Target, a ferredoxin from Chromatiaceae: MISKVEVIDVACIGCGTCWVACPQAFKEHDIGDDLKALPTGGLGDQHIMRAAAEGCPTLAISLLDEAGLLLFPSEEARAALRASSDW

Starting antibody Fv: VH: QVQLVESGGGVVQPGRSLRLSCAASGFTLSKKFMHWVRQAPGKGLEWVAIILMNGGPTYYADSVKGRFTISRDNSKNTLHLQMNSLRAEDTAIYYCARDVFTPRSGSSSLGMDVWGQGTTVTVSS VL: QSVLTQPPSVSEAPRQRVTISCSGSSSNSGRRRRNWYQQFPGKAPKLLIYYNNNRPSGVSDRFSGSKSGTSASLAISGLQSEDEAYYYCAARDGSDNSVVFGGGTKLTVL

Here is the predicted structure of the unmutated complex.
């Protein structure tokens, strides 16, 4: 069960996909020079939150259970993304 | 050596379609954000479209939304722009461009650090 | 309507300093980071500055960028005849990943 969402600030590009799809869990945050996503502190539908995290082009969204264990992304998925010559 | 080469431009009548290609060498295209930018004769630069990395979403300028589709073929390391329902105002040189962004930089400035030479599209009756 | 406003032209003598302004409104792209491009006639644009003040590798330190609020500037010091070109500012537009370019500034070296 997803009980927390987190956004890795430096990885977020502010594309808006997550906060449009799941406004219960994600919000737009305007920091002047940049636009980033932030958690609202609330939760949305479990499937919608999962889809938002999986659809994030930079894997900037972490999904955690009530014990704080990482449900998504896998360490393998993040490592694969970082292994590119451009990460 | 990093390089982008556009192709597929030509002269077409209004209402017709054209498909542009951009061959990338020296980097893996799917691991970068990629743009199309156009420039009408004697005019400034106009951004057209972006495709984000790793199968990420696409975004379009309002002037082309619903008519143009940006895509890439990872097996051939090529970027494409499908242009449907062409209008006279689409006449321009079309550039493909690589975004400077890396997660290591911590920046999403949407700056374009590598450009192709451009391919010319002329829409006239 | 998101607009970045640049002067149509600027001119200055060799070895002097010139600045090119890029102003936006506070409502959208004017608040965002600026990128700057140089374009010679018949050539593709070249990135000079990204994220307000960063130079890509290979760009001379004679080029510098700054931004305060919704106003940004490109400065070129030690002006050379080879600097004659068009200069465009650009910024992110809206809450999506769209880009707006300024109208461009023609630099003439006297």
């Amino acid at each position: 069960m997803i009980s927390k969402v987190e956004v890795i600030d430096v990885a977020c590009i502010g594309c808006g996909t997550c906060w449009v799809a799941c406004p219960q869990a994600f919000k737009e945050h305007d920091i002047g020079d940049d636009l980033k996503a932030l958690p609202t502190g609330g939760l949305g539908d479990q499937h919608i939150m999962r889809a938002a995290a999986e659809g994030c082009p930079t894997l900037a969204i972490s999904l955690l259970d009530e014990a704080g264990l990482l449900l998504f992304p896998s360490e393998e998925a993040r490592a694969a993304l970082r292994a590119s010559s451009d990460w | 050596q990093v390089q982008l080469v556009e192709s597929g431009g030509g002269v077409v009548q209004p209402g017709r379609s054209l498909r542009l290609s951009c061959a990338a060498s020296g980097f893996t295209l799917s691991k970068k954000f990629m743009h199309w930018v156009r420039q009408a004769p004697g005019k400034g630069l106009e951004w057209v479209a972006i495709i984000l990395m790793n199968g990420g979403p696409t975004y379009y300028a309002d002037s082309v939304k619903g008519r143009f589709t940006i895509s890439r073929d990872n097996s051939k390391n090529t970027l494409h722009l499908q242009m449907n329902s062409l209008r006279a105002e689409d006449t321009a040189i079309y550039y493909c461009a690589r975004d400077v962004f890396t997660p290591r930089s911590g920046s999403s400035s949407l700056g374009m650090d590598v450009w192709g030479q451009g391919t010319t599209v002329t829409v006239s009756s | 309507q998101s607009v970045l406003t640049q002067p149509p032209s600027v001119s200055e003598a060799p070895r002097q300093r010139v600045t090119i302004s890029c102003s936006g409104s506070s409502s959208n792209s004017g608040r965002r980071r600026r990128n700057w491009y140089q374009q010679f006639p018949g050539k593709a644009p070249k990135l000079l500055i990204y994220y307000n003040n960063n130079r890509p590798s290979g760009v001379s330190d004679r080029f510098s960028g700054s931004k305060s609020g919704t106003s940004a500037s490109l400065a070129i010091s030690g002006l050379q005849s080879e600097d004659e070109a068009y200069y465009y500012c650009a910024a992110r537009d809206g809450s999506d990943n769209s880009v707006v370019f300024g109208g461009g500034t023609k630099l003439t070296v006297l």

The site lay mostly on ferredoxin loops. The light chain faced an acidic stretch, where target D30, D33 and D34 formed salt bridges with light-chain R31, R32, R33 and K67. The heavy chain covered a less polar patch around target I13, C15 and T58, and its CDR-H3 reached target D86 and W87. Residues are numbered sequentially along each chain, not by an antibody scheme. All structures and outcomes here are computed predictions, and real binding may differ.

The first mutant, heavy-chain S108D in CDR-H3, was predicted to bind far worse than the starting design. The serine had only grazed target C12, I13, D34 and K36, and with aspartate no reliable complex was obtained. A negative charge so near target D34 may have been repelled.

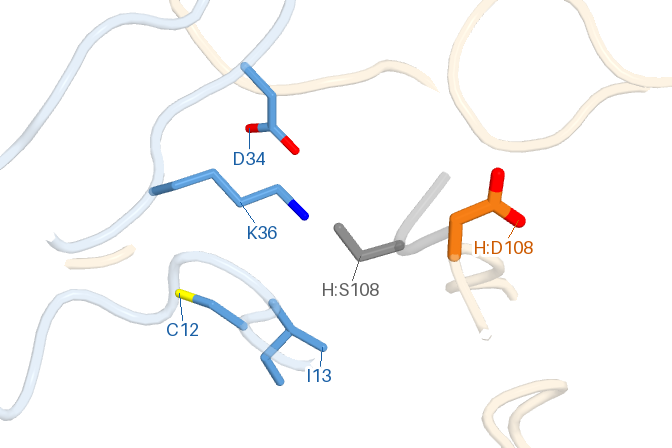
Heavy-chain S108D, with the old side chain in gray, the new one in orange, and target C12, I13, D34 and K36 in blue. In every panel, a dashed line is a polar contact in that particular model; the text goes by what most predictions agree on, which may be fewer bonds.

With light-chain R32H in CDR-L1, the modelled interaction got much weaker. The arginine had made a salt bridge with target D30 and a hydrogen bond to the backbone of target G32, whereas the mutant could not be placed with confidence. Histidine is shorter and mostly neutral, which probably makes it a poor partner for this acidic stretch.

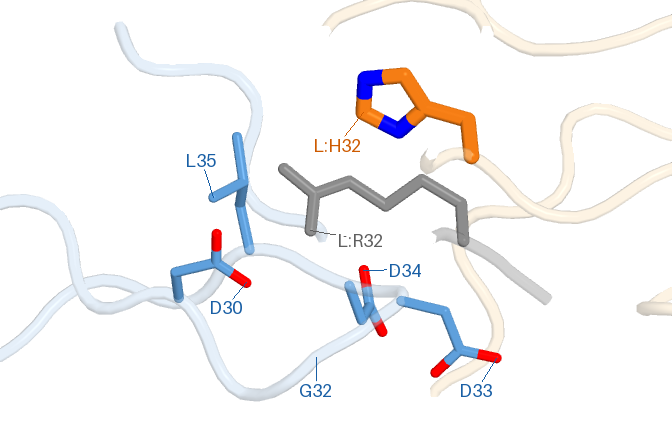
Light-chain R32H beside target D30, G32, D33 and D34.

Light-chain R92W in CDR-L3 was computed to be unfavorable. The arginine had hydrogen-bonded to the backbone of target G14 and rested against target L35. With tryptophan the binding mode was uncertain, perhaps because a rigid ring could not reach that backbone as a flexible arginine did.

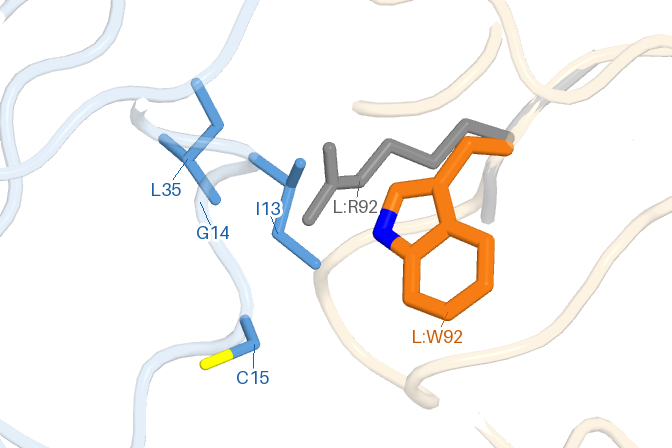
Light-chain R92W, laid onto the parent's pose, with target I13, G14, C15 and L35.

Heavy-chain F33Y in CDR-H1 was predicted to bind much more weakly. The phenylalanine had lain against target I13, and the tyrosine mutant had no dependable placement. The added hydroxyl may have lacked room or a polar partner.

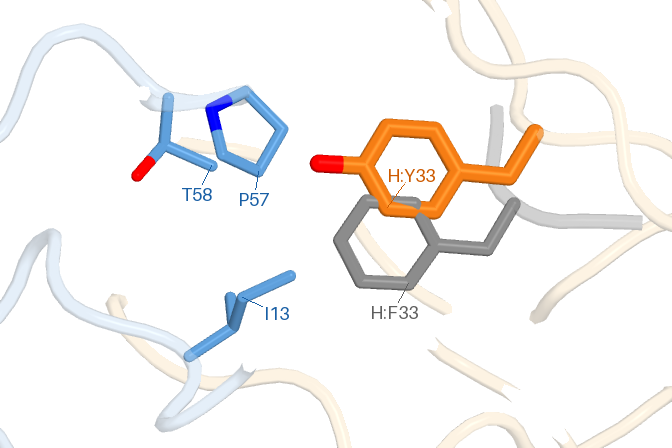
Heavy-chain F33Y near target I13, P57 and T58.

Heavy-chain P103R in CDR-H3 was predicted to bind better, and this mutant became the parent sequence. Proline had contacted only target W87. Arginine kept that contact, added target A11 and L81, and hydrogen-bonded to the backbone of target T58 and L59. Its long stem and terminal donors apparently suited a surface offering both nonpolar groups and free carbonyls. Elsewhere, heavy-chain F33 gained contact with target T58, while heavy-chain Y59 lost its hydrogen bond to the backbone of target C15.

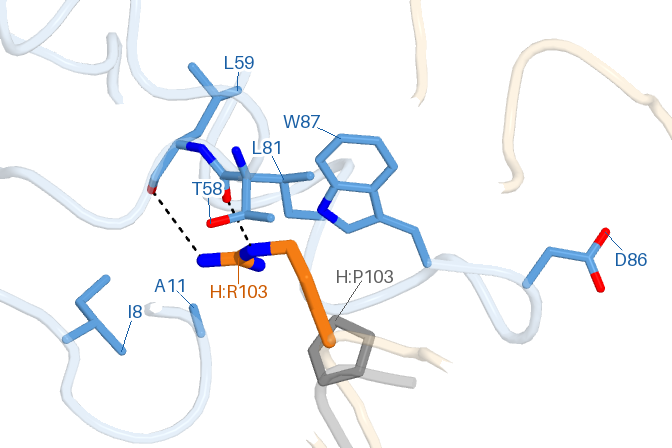
Heavy-chain P103R among target A11, T58, L59, L81 and W87.

Light-chain R32H, repeated on the new parent sequence, was again computed to be strongly unfavorable. Here the arginine had leaned on target D34 as well as bonding to target D30 and G32, and histidine left the complex poorly defined. The added heavy-chain contacts evidently did not make this arginine dispensable.

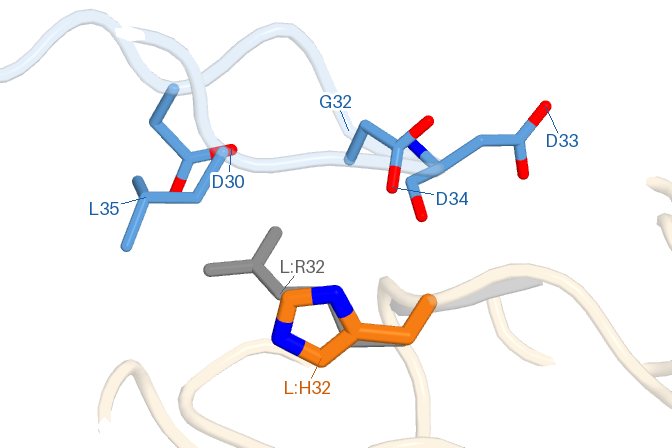
Light-chain R32H, superimposed on the parent's pose, with target D30, G32, D33 and D34.

The modelled interaction got stronger with heavy-chain F101W in CDR-H3, which was carried forward. Phenylalanine had covered target I13 and T58, and the larger indole extended to target A11, probably filling the patch more completely. Further along the loop, the backbone of heavy-chain G106 gained a hydrogen bond to target K36, and heavy-chain S107 and the S108 backbone gained bonds to target D34. Light-chain Y51 lost its bond to that aspartate.

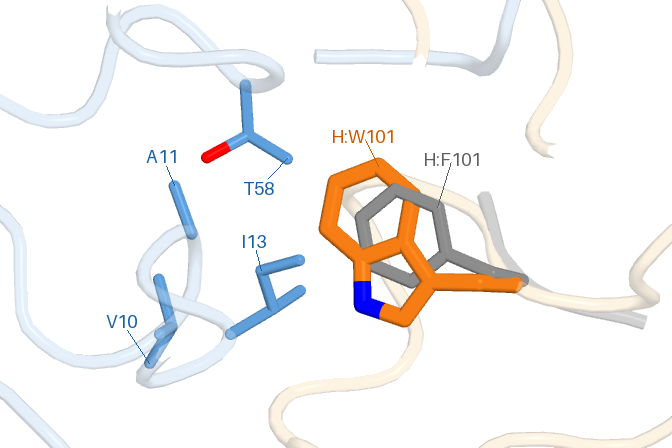
Heavy-chain F101W with target V10, A11, I13 and T58.

Heavy-chain F33V was predicted to bind more tightly and joined P103R and F101W in the parent sequence. The ring had packed against target I13 and T58, whereas valine only brushed I13, so the contacts do not explain the gain. Together with the tyrosine result, it suggests that space here was limited.

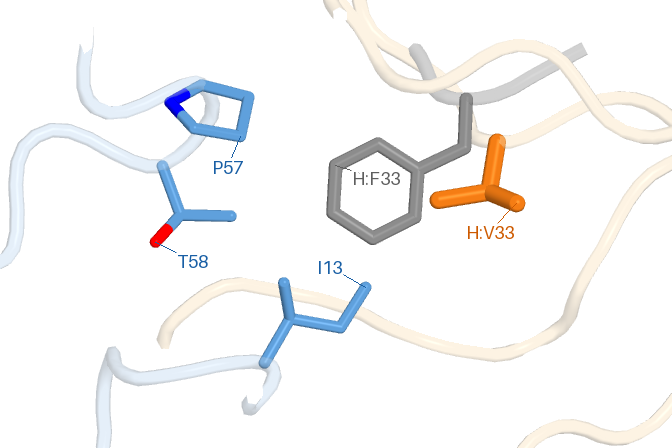
Heavy-chain F33V near target I13, P57 and T58.

Heavy-chain T102Y in CDR-H3 was predicted to bind far worse. A marginal contact with target D86 gave way to an equally slight one with target W87, and the antibody shifted on the target. Heavy-chain M53 came away from target W87, and heavy-chain P57 from target P57. Heavy-chain Y59 lost its bond to the target C15 backbone, which the parent had regained. The bulky ring may not have fitted between heavy-chain W101 and R103 without moving the interface.

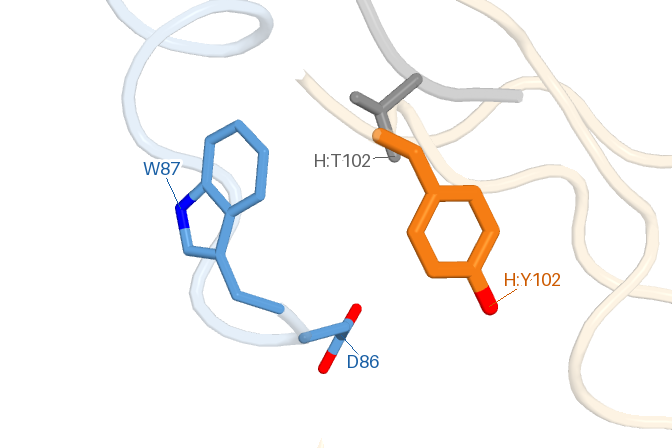
Heavy-chain T102Y beside target D86 and W87.

Heavy-chain L110F in CDR-H3 left predicted binding about the same and was not kept. Both side chains sat against target I13, suggesting that either hydrophobic shape could serve. Heavy-chain L52 and Y59 lost their contacts with target C15 at no evident net cost.

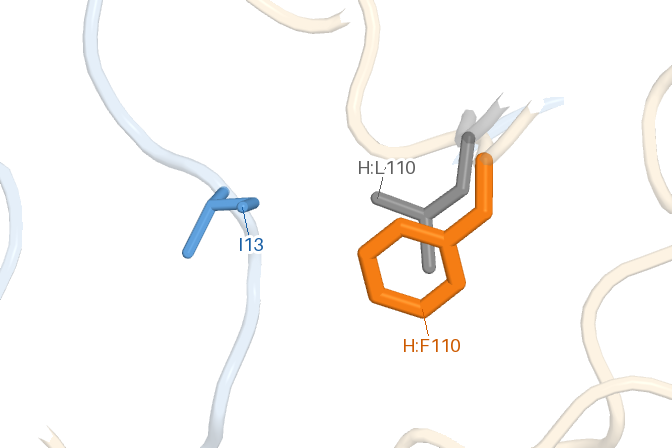
Heavy-chain L110F next to target I13.

Heavy-chain T102V was computed to be highly unfavorable, with no trustworthy arrangement of the complex. Threonine's faint contact with target D86 does not account for this. Valine is nearly the same size but has a methyl in place of the hydroxyl, so that hydroxyl may have helped to shape the loop or keep it solvated.

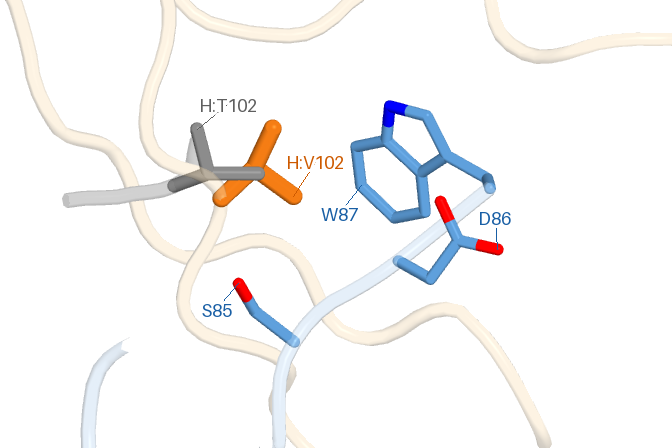
Heavy-chain T102V with target S85, D86 and W87.

With heavy-chain T102S, the modelled interaction was essentially unchanged, and the parent sequence kept threonine. Serine skimmed target W87 as well as D86, and a main-chain hydrogen bond between heavy-chain G106 and target V10 was lost. Tolerance of serine fits the idea that this position needs a small side chain with a hydroxyl.

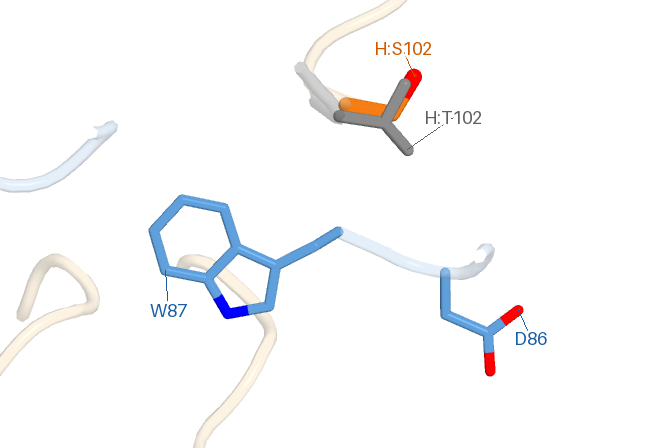
Heavy-chain T102S beside target D86 and W87.

Heavy-chain R103K was predicted to bind much more weakly. Lysine lay against target S85 and W87, giving up arginine's contacts with target A11 and L81 and its bonds to the target T58 and L59 backbone. Heavy-chain P57, W101 and G106 also lost their links to target P57, A11 and V10, respectively, although heavy-chain Y59 gained a hydrogen bond to target T17. Since the charge was preserved, arginine's reach and its flat array of donors were probably what mattered.

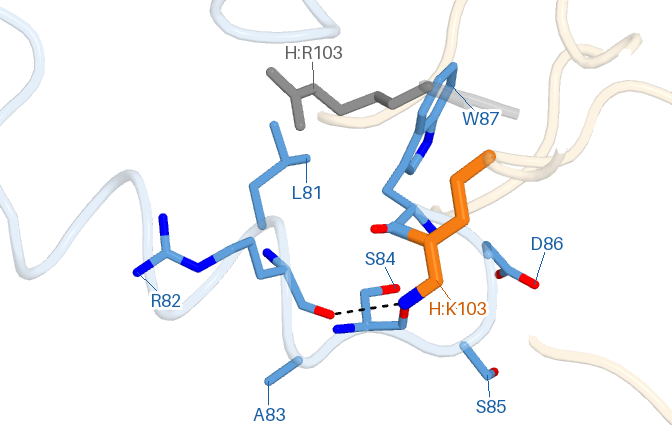
Heavy-chain R103K along the target segment from L81 to W87.

Heavy-chain W101V made the modelled interaction far weaker. Valine held on to target I13 but not A11 or T58, and the antibody changed position. Heavy-chain M53 left target W87, and hydrogen bonds from heavy-chain R103 to target L59 and from heavy-chain G106 to target V10 disappeared. New contacts of heavy-chain R104 with target W87 and of the light-chain R33 backbone with target D33 did not compensate. Valine seems too small to span the patch.

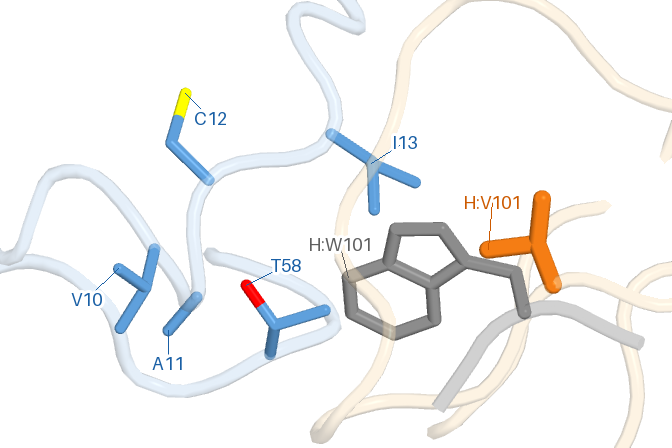
Heavy-chain W101V with target V10, A11, I13 and T58.

Heavy-chain T102D was predicted to bind much worse. Where threonine had lightly touched target D86, aspartate made no consistent contact. Heavy-chain P57, W101 and R103 lost their interactions with target P57, A11 and L59, respectively, while light-chain R32 gained contact with target L35 and light-chain R33 a main-chain bond to target D33. Repulsion from target D86 may have disturbed the loop.

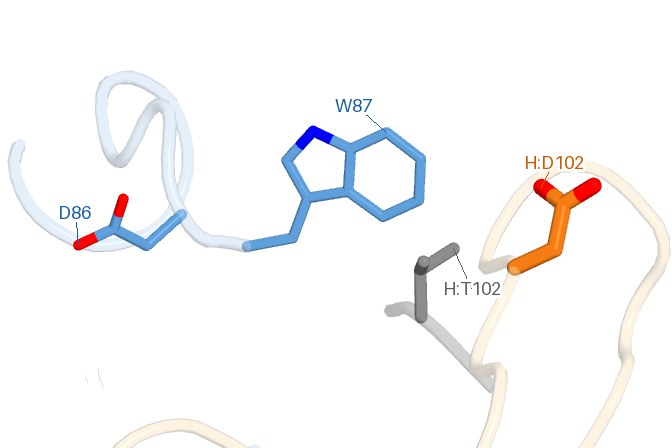
Heavy-chain T102D beside target D86 and W87.

The best design carried the heavy-chain substitutions F33V/F101W/P103R. It was predicted to bind far better than the starting antibody, with a confidently modelled interface.

Final sequence: VH: QVQLVESGGGVVQPGRSLRLSCAASGFTLSKKVMHWVRQAPGKGLEWVAIILMNGGPTYYADSVKGRFTISRDNSKNTLHLQMNSLRAEDTAIYYCARDVWTRRSGSSSLGMDVWGQGTTVTVSS VL: QSVLTQPPSVSEAPRQRVTISCSGSSSNSGRRRRNWYQQFPGKAPKLLIYYNNNRPSGVSDRFSGSKSGTSASLAISGLQSEDEAYYYCAARDGSDNSVVFGGGTKLTVL

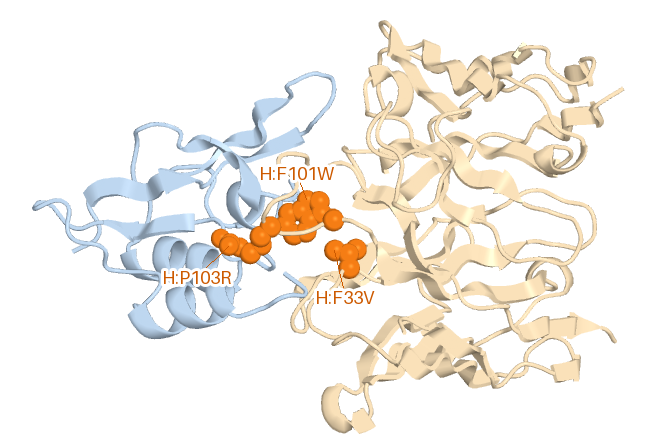
The whole final complex, with the target in pale blue, the antibody in pale orange and the side chains of heavy-chain F33V/F101W/P103R as orange spheres.

Against this ferredoxin, the predictions favor a basic light-chain surface paired with a close-fitting CDR-H3. Light-chain R31, R32, R33 and K67 meet target D30, D33 and D34, while light-chain R92 bonds to the target backbone at I13 and G14. In the heavy chain, position 101 prefers a large aromatic across target A11, I13 and T58, and position 103 prefers arginine to reach the target T58 and L59 backbone. Heavy-chain 102 suits threonine or serine, 33 a compact hydrophobic residue such as valine, and 110 either leucine or phenylalanine. The predictions argue against aspartate at heavy-chain 102 or 108, both near target acids, and against tyrosine at heavy-chain 33 or 102, valine at 101 or 102, and lysine at 103. In the light chain, they favor keeping arginine over histidine at 32 and over tryptophan at 92.